Engineer: The target is the ribonuclease VapC from Pseudomonadota, possibly just one domain of it: MRADAFVDTNILLYAISTAPEEAARKQRAREILAQPDWGLSIQVLQEFYVNATRPPQPAMRHEDAEAAIRQLLLRPVADNNAALLLDALRLKARYQLSYWDAAIVAAAVQLGASVLYSEDLQDGQEIEGVTVVNPFPKA

The starting design is a 66-residue minibinder: SMLAFLSDGLQFILLMYVDVFEDDGGGEIAEEMKKELKELFKKHGYTDEEFEEALEEMREEYRRRR

Structure prediction before any mutation:
């Protein structure tokens, strides 16, 4: 499946945040997730699970996180396979990214996304048809 | 409102359900997933009626956010 946009892990995590100082980011994340046109990757789902269930104060029980993931798997999802690994290695070298950042970008490219919503990658960077957009207001 | 009473995690689960199945309506996969979510919400202490109320409120909120 293809998607017009790609969301990285922090978009999902802001959507479940209980921190009062993150309320504006939670609202914005939920607005993005309410659009019909986004996808993600296995890496994003794995990072979401680990962070959402992290002790001592998990945002979600295991069962709740699994239920959310079962729903998210029905969206466009870039698989974590040899082709993604090789694309990530190529992007890492070419754009001087960390491996994990390169894997996120590779996944967005594989889904054919024009936008990658990310707080951590360089806002406005263009990589192989994908534009990084930080959707959150600047400080 | 029933939706606002739920934890953020349960609200997220409802948002994802609506987002995936808004246009599908009563498809077999949607109904199977809904049954699973009712059981999950029951483990949190919510009745089927409370679940349905929260789900409909999420549908309304989802439409406003689009």
């Amino acid at each position: 499946m293809r998607a017009d946009a790609f969301v990285d892990t922090n978009i999902l995590l802001y959507a479940i945040s209980t921190a009062p100082e993150e309320a504006a980011r939670k609202q914005r994340a939920r607005e993005i997730l309410a659009q019909p046109d986004w996808g993600l990757s296995i890496q994003v789902l794995q990072e979401f699970y680990v962070n959402a269930t992290r002790p001592p104060q998990p945002a979600m029980r295991h069962e709740d996180a699994e239920a959310a993931i079962r729903q998210l798997l029905l969206r466009p999802v870039a698989d974590n396979n040899a082709a993604l690994l090789l694309d990530a290695l190529r992007l890492k070298a070419r754009y001087q990214l960390s491996y994990w950042d390169a894997a996120i970008v590779a996944a967005a490219v594989q889904l054919g996304a024009s936008v990658l919503y990310s707080e951590d990658l360089q806002d406005g960077q263009e990589i192989e048809g994908v534009t990084v957009v930080n959707p959150f207001p600047k400080a | 409102s029933m939706l606002a009473f739920l934890s953020d995690g349960l609200q997220f689960i409802l948002l994802m359900y609506v987002d995936v199945f808004e246009d599908d309506g009563g498809g077999e996969i949607a109904e199977e997933m809904k049954k699973e979510l009712k059981e999950l919400f029951k483990k949190h202490g919510y009745t089927d009626e409370e679940f349905e109320e929260a789900l409909e409120e999420m549908r309304e909120e989802y439409r406003r956010r689009r």

How does it sit on the target?

Analyst: Its first helix lays F12, I13, L15 and M16 against a largely hydrophobic target surface that includes I16, L33, F48, A68 and L72. Binder D8 and D19 form salt bridges at either end. The second helix runs past target D64 and Q71, and the third meets the region around target A34. Every structure and effect here is computed, with no confirmation by experiment.

Engineer: Which direction does predicted binding move with I29V/L40Y?

Analyst: Sharply downward. In the binder's second helix, I29 grazes target L74 and L40 rests against target E63 and D64. The mutant has no reliable modelled pose, so its contacts can't be read. Tyrosine may be too bulky there, but neither substitution can be singled out.

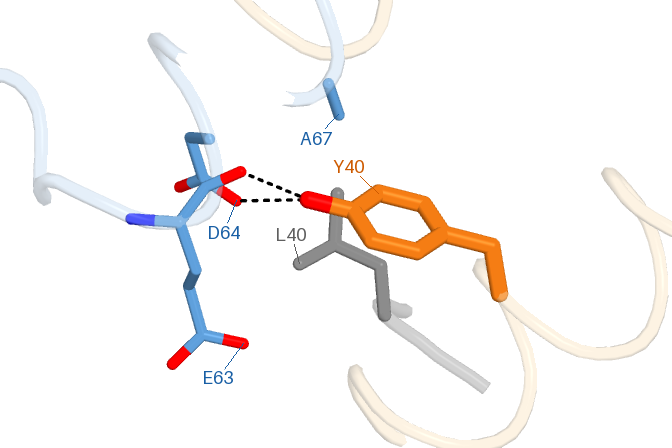
L40Y near target E63, D64 and A67, with the old side chain in gray, the new one in orange and target residues in blue. In every panel, a dashed line is a polar contact in that particular model; a bond that most other predictions lack is treated as absent in the text.

Engineer: Is binding expected to be enhanced by M33D?

Analyst: No, diminished. Binder M33, in the second helix, lies against target R70 and Q71. Aspartate trades that packing for a hydrogen bond to Q71, which may not repay the cost of removing water from a charged group. The starting design remains the current lead.

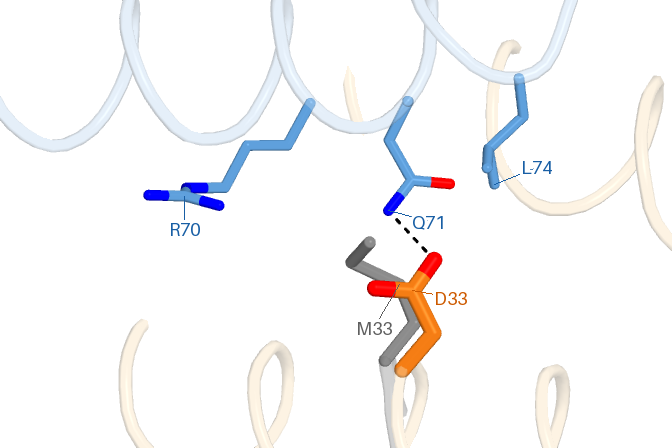
M33D beside target R70, Q71 and L74.

Engineer: What's the likely effect of E31I/R65M?

Analyst: A predicted gain in binding. Binder position 31 makes no lasting target contact with either side chain. Binder R65, in the third helix, packs against target R30, E31 and A34, placing its positive charge near that of R30. Methionine keeps the packing and a backbone hydrogen bond to target Q35 without the repulsion. That is a plausible explanation, though the substitutions aren't separated. Both carry forward into the current lead.

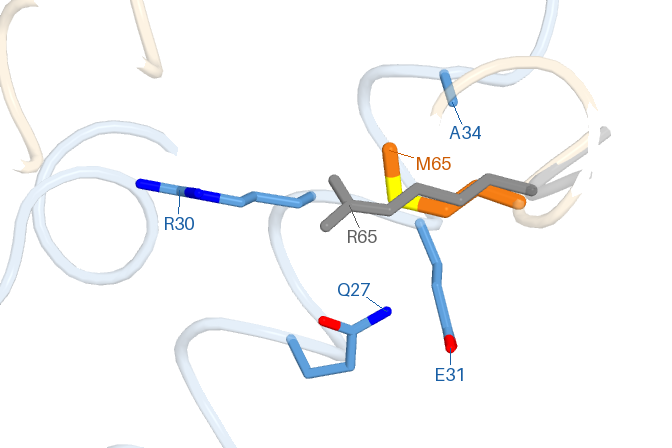
R65M among target Q27, R30, E31 and A34.

Engineer: Which way does I13V move binding in the prediction?

Analyst: Nowhere; it stays about flat. Binder I13, in the first helix, contacts target M60, D64 and A68. The shorter valine loses those contacts but retains a backbone hydrogen bond to target Q71, while binder M33 picks up target R70. The extra reach of isoleucine seems dispensable in this background, and the lead is unchanged.

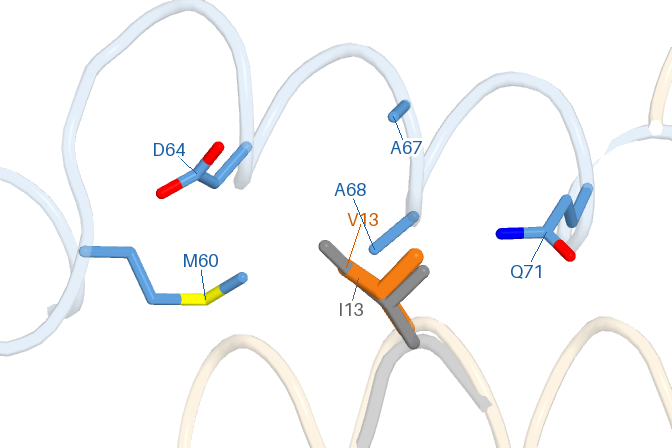
I13V with target M60, D64, A67, A68 and Q71.

Engineer: Does F12L/I13V enhance predicted binding?

Analyst: No, it's essentially unaltered. Binder F12 sits in a hydrophobic pocket formed by target L12, A15, I16, L33, F48, A68 and L72. Leucine retains only I16 and F48, and binder V13 only A68. Binder D8 also loses its backbone hydrogen bond to target R30. So much lost contact might suggest a penalty, yet the pair is tolerated. Neither substitution is adopted.

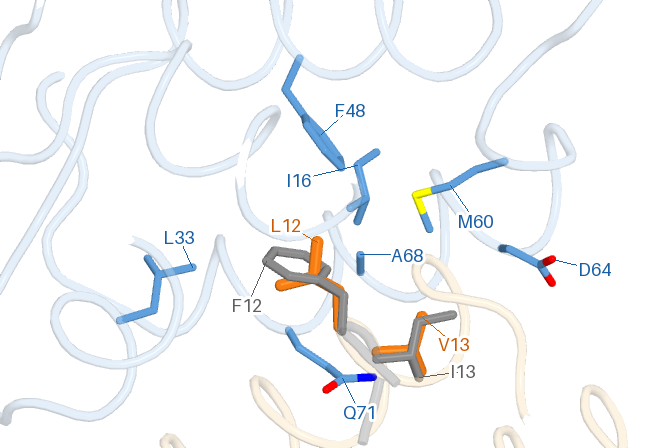
F12L/I13V facing target I16, L33, F48, M60, D64, A68 and Q71.

Engineer: What is V20A likely to do?

Analyst: Nothing much to predicted binding. Binder V20, toward the end of the first helix, leans on target L74, and alanine still reaches it. Nearby, binder M33 shifts from target Q71 to L74 as binder Y17 settles against Q71. Neighbours may be compensating for the smaller side chain. The lead keeps valine.

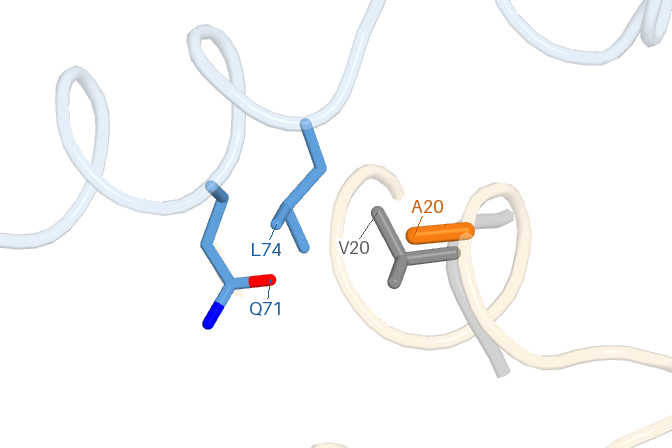
V20A next to target Q71 and L74.

Engineer: Where does computed binding go with F12A?

Analyst: Steeply down. Binder F12 fills the hydrophobic pocket, whereas alanine only brushes target A15, I16 and R30. Binder M16 also loses target L33 and W38, and binder L40 loses target D64. A methyl group probably leaves the pocket underfilled and loosens the surrounding packing. Since the leucine-containing mutant holds up, the need appears to be for enough hydrophobic bulk, with or without a ring.

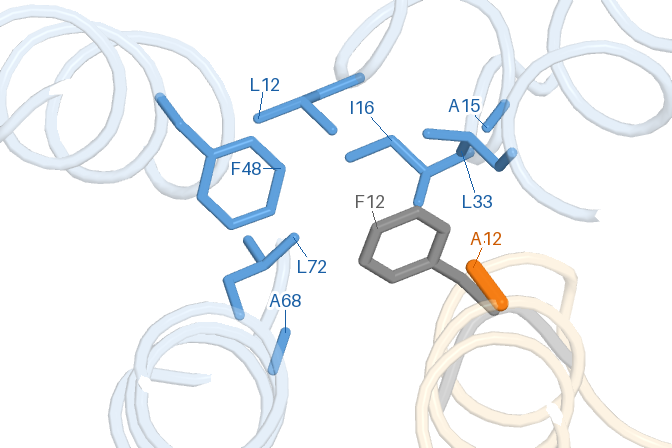
F12A in the pocket of target L12, A15, I16, L33, F48, A68 and L72.

Engineer: Is the I29Q mutant predicted to bind better?

Analyst: No, about the same. Binder I29 is at the fringe of the interface, just grazing target L74, and glutamine does likewise. With so little contact at stake, a polar side chain seems acceptable in this background. It isn't carried forward.

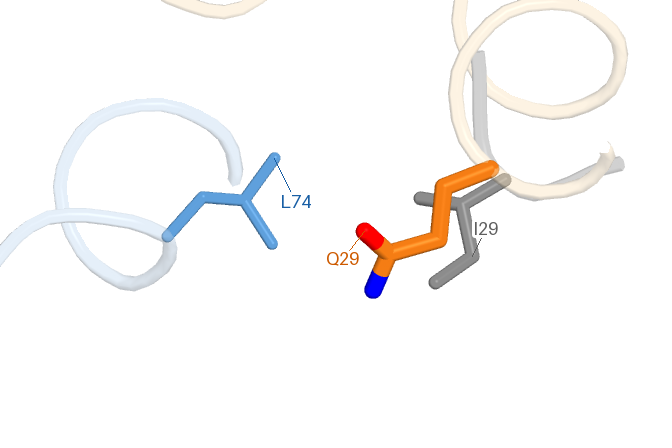
I29Q near target L74.

Engineer: What effect should we expect from V20F?

Analyst: No real change in modelled binding. Phenylalanine keeps the contact binder V20 has with target L74 and extends to target R75. Alanine, valine and phenylalanine all fare similarly, which suggests an open edge with room for a ring but little reward for it. The current lead is still E31I/R65M.

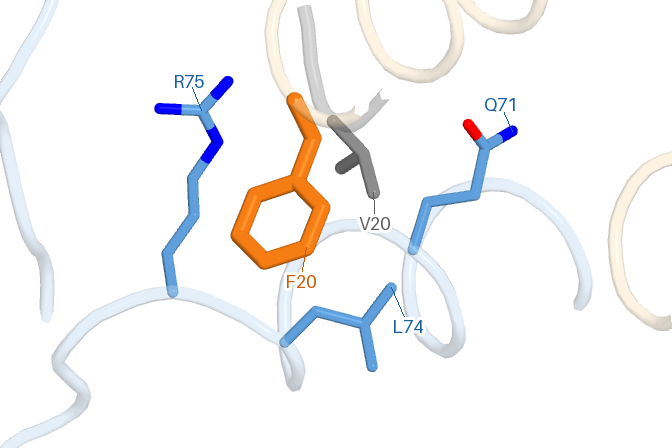
V20F alongside target Q71, L74 and R75.

Engineer: In which direction does D8R take predicted binding?

Analyst: Far downward. Binder D8, in the first helix, packs against target I16 and K26 and forms salt bridges with K26 and R30. Arginine loses both bridges and turns toward target T18, hydrogen bonding to the backbone of target P58. Binder L40 and H44 also stop packing against target D64. Putting a positive charge where an acid pairs with basic residues is the probable cause.

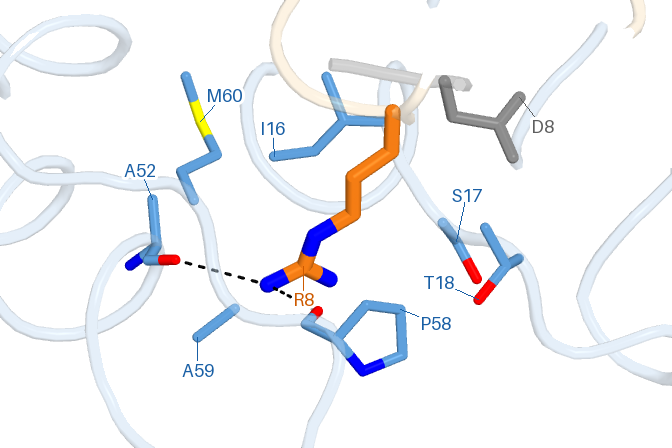
D8R with target I16, S17, T18, A52, P58, A59 and M60.

Engineer: Is modelled binding enhanced by F12L/V20A?

Analyst: No, it's essentially level. Leucine at binder position 12 again narrows the pocket contacts to target I16 and F48, while binder A20 stays against target L74. Smaller shifts run both ways: binder I13 gains target A67, and binder L40 loses target D64. Both sites seem to tolerate the trimming, but the lead stays as it is.

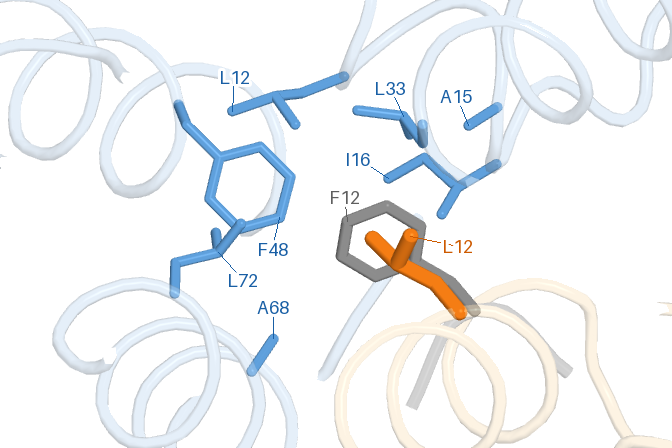
F12L amid target L12, A15, I16, L33, F48, A68 and L72.

Engineer: What's the likely result of Q11E?

Analyst: A large loss in predicted binding. Binder Q11, in the first helix, hydrogen bonds to target R30. Glutamate packs against R30 and forms a salt bridge with it, which sounds attractive, but binder D8 loses its own bridge to that arginine. Binder R66 also leaves target P36. The acids, a helical turn apart, may repel each other and compete for R30, whereas neutral glutamine can share it.

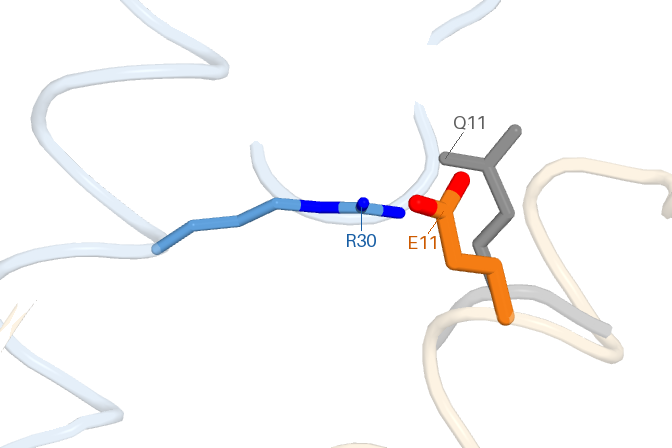
Q11E beside target R30.

Engineer: How does predicted binding move with I29Q/M33D?

Analyst: It stays roughly flat. Binder Q29 drifts away from target L74, and binder D33 replaces packing on target Q71 with a hydrogen bond. Binder Y17 gains contact with Q71 as binder M16 loses it. M33D alone is unfavorable in the starting design, and the contacts don't explain why this pair, in a different background, escapes that penalty. It isn't adopted.

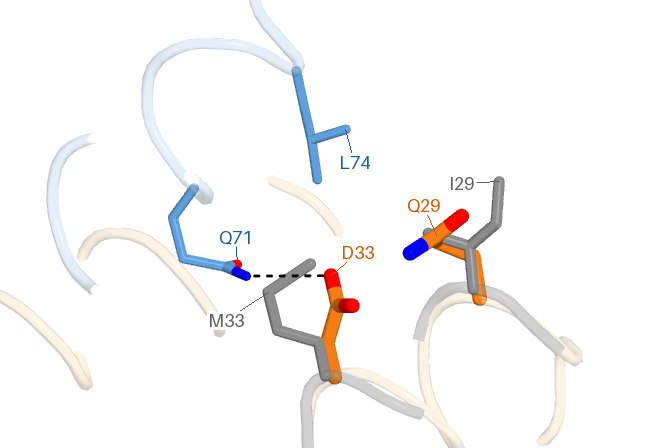
I29Q/M33D near target Q71 and L74.

Engineer: Is binding predicted to be enhanced by F12L alone?

Analyst: Yes, enhanced. Leucine at binder position 12 holds target I16 and F48 while giving up the ring's other pocket contacts. Binder D8 loses its backbone hydrogen bond to target R30, and binder R66 gains a hydrogen bond to the backbone of target A34. Leucine may let the binder seat more comfortably, though the contacts don't fully account for the gain, which is absent when I13V or V20A accompanies it. The current lead becomes F12L/E31I/R65M.

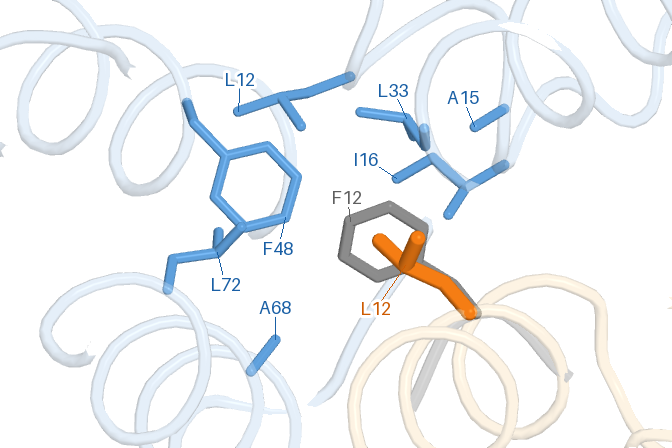
F12L surrounded by target L12, A15, I16, L33, F48, A68 and L72.

Engineer: What's the likely effect of M33D on this lead?

Analyst: A predicted loss in binding. Binder M33 packs against target Q71, but aspartate merely skims Q71 and L74. Binder I13 loses its backbone hydrogen bond to Q71, and binder Y62 and R66 lose their bonds to the backbone of target A34. As a lone substitution, aspartate now falls short in both backgrounds, suggesting that methionine's long nonpolar chain helps steady the pose.

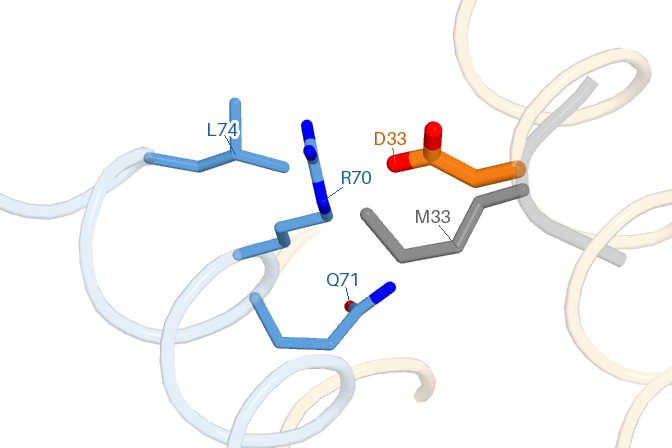
M33D with target R70, Q71 and L74.

Engineer: Which way is binding expected to go with F21H?

Analyst: Downward. Binder F21, late in the first helix, has no persistent target contact in the current lead, and histidine only grazes target Q71 and L74. The losses come elsewhere: binder I13, Y62 and M65 give up hydrogen bonds to target Q71, A34 and Q35, respectively. Phenylalanine may support the binder's own packing, which a more polar ring could disturb.

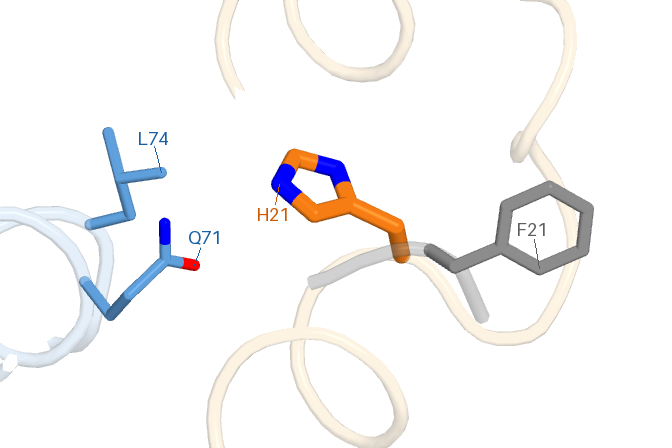
F21H close to target Q71 and L74.

Engineer: Does the D8L mutant show enhanced binding in the prediction?

Analyst: No, greatly diminished. Leucine packs against target I16, S17 and T18 but cannot make the salt bridges that binder D8 forms with target K26 and R30. Binder R66 also loses target A34 and P36. Since a neutral side chain fares badly just as arginine does, losing the acid probably matters in itself, beyond any repulsion.

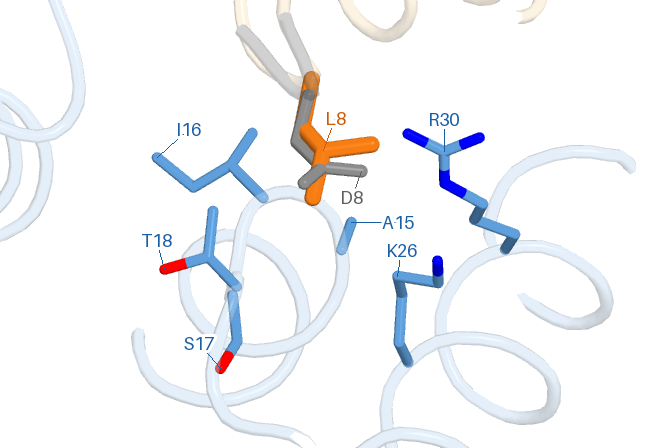
D8L among target A15, I16, S17, T18, K26 and R30.

Engineer: What is I29Q likely to do now that the lead carries F12L?

Analyst: It's expected to reduce binding. Both side chains at binder position 29 only skim target L74, so the local contacts don't explain it. Binder Y17 takes over the backbone hydrogen bond to target Q71 from binder I13, and binder R66 loses its bond to target A34. The same substitution is neutral before F12L, so its effect seems to depend on the background.

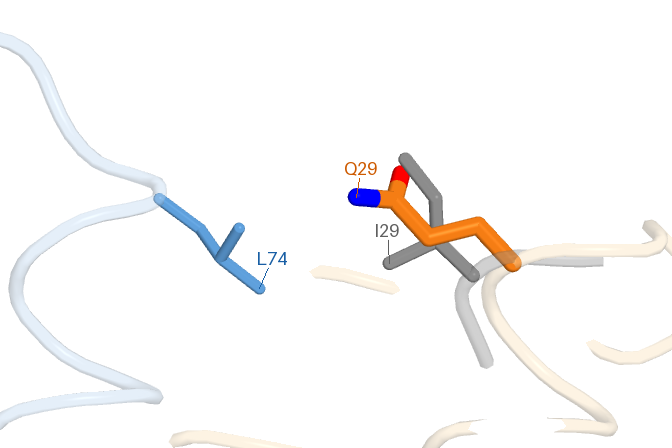
I29Q next to target L74.

Engineer: Which direction does computed binding move with L37I?

Analyst: Downward. Binder L37, in the second helix, has only glancing contact with target Q71, as does isoleucine. However, binder I13 loses target M60 and its backbone bond to Q71, and binder M33 slips off Q71. Isoleucine branches closer to the backbone and suits helices less well, so it may alter how the binder's helices pack together. The lead keeps leucine.

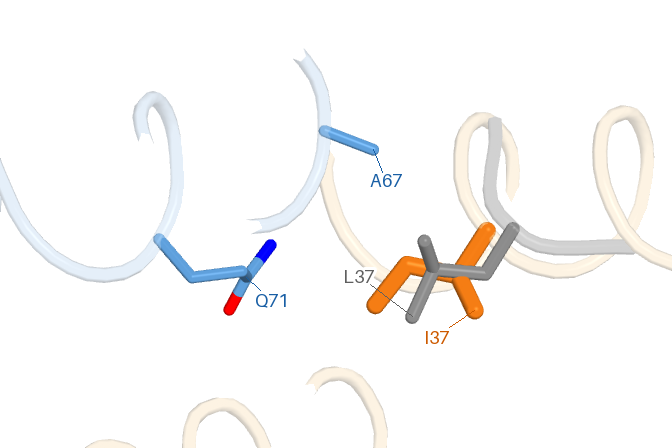
L37I near target A67 and Q71.

Engineer: Which design comes out best overall?

Analyst: F12L/E31I/R65M, which has a confidently modelled interface and is predicted to bind far better than the starting design. Its sequence is: SMLAFLSDGLQLILLMYVDVFEDDGGGEIAIEMKKELKELFKKHGYTDEEFEEALEEMREEYRRMR

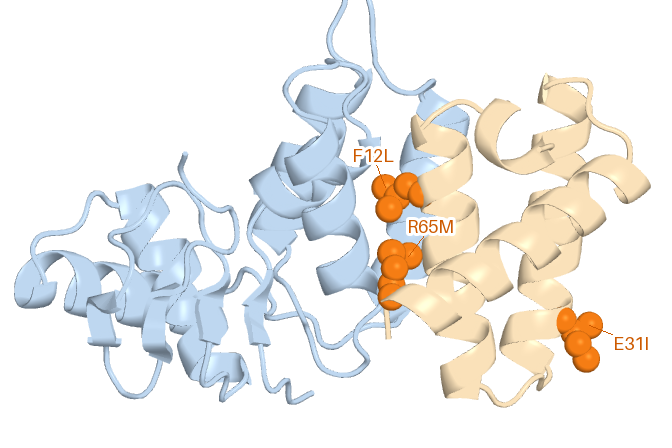
The final complex, with the target in pale blue, the binder in pale orange and the side chains at F12L/E31I/R65M as orange spheres.

Engineer: What does this target want from a binder?

Analyst: The predictions favor a first helix that combines charge pairing with hydrophobic fit. Binder position 8 needs an acid facing target K26 and R30, with neutral glutamine at 11 sharing R30. Position 12 needs a substantial hydrophobic side chain against target I16 and F48, with leucine preferred to phenylalanine. Binder I13, L15 and M16 extend the packing, while D19 pairs with target R75 and H44 with target D64, although of these only position 13 is varied here.

Methionine is favored at binder position 33, against target Q71. Methionine at 65, together with isoleucine at 31, is also favored, probably because it avoids a positive charge beside target R30. Binder position 20 accepts small or large nonpolar side chains, at least before F12L.

The predictions argue against removing the acid at binder position 8, adding another at 11, shrinking 12 to alanine, making M33D alone, or combining I29V with L40Y. They also favor keeping binder F21, I29 and L37, which hardly touch the target but may hold the contacting helices in place.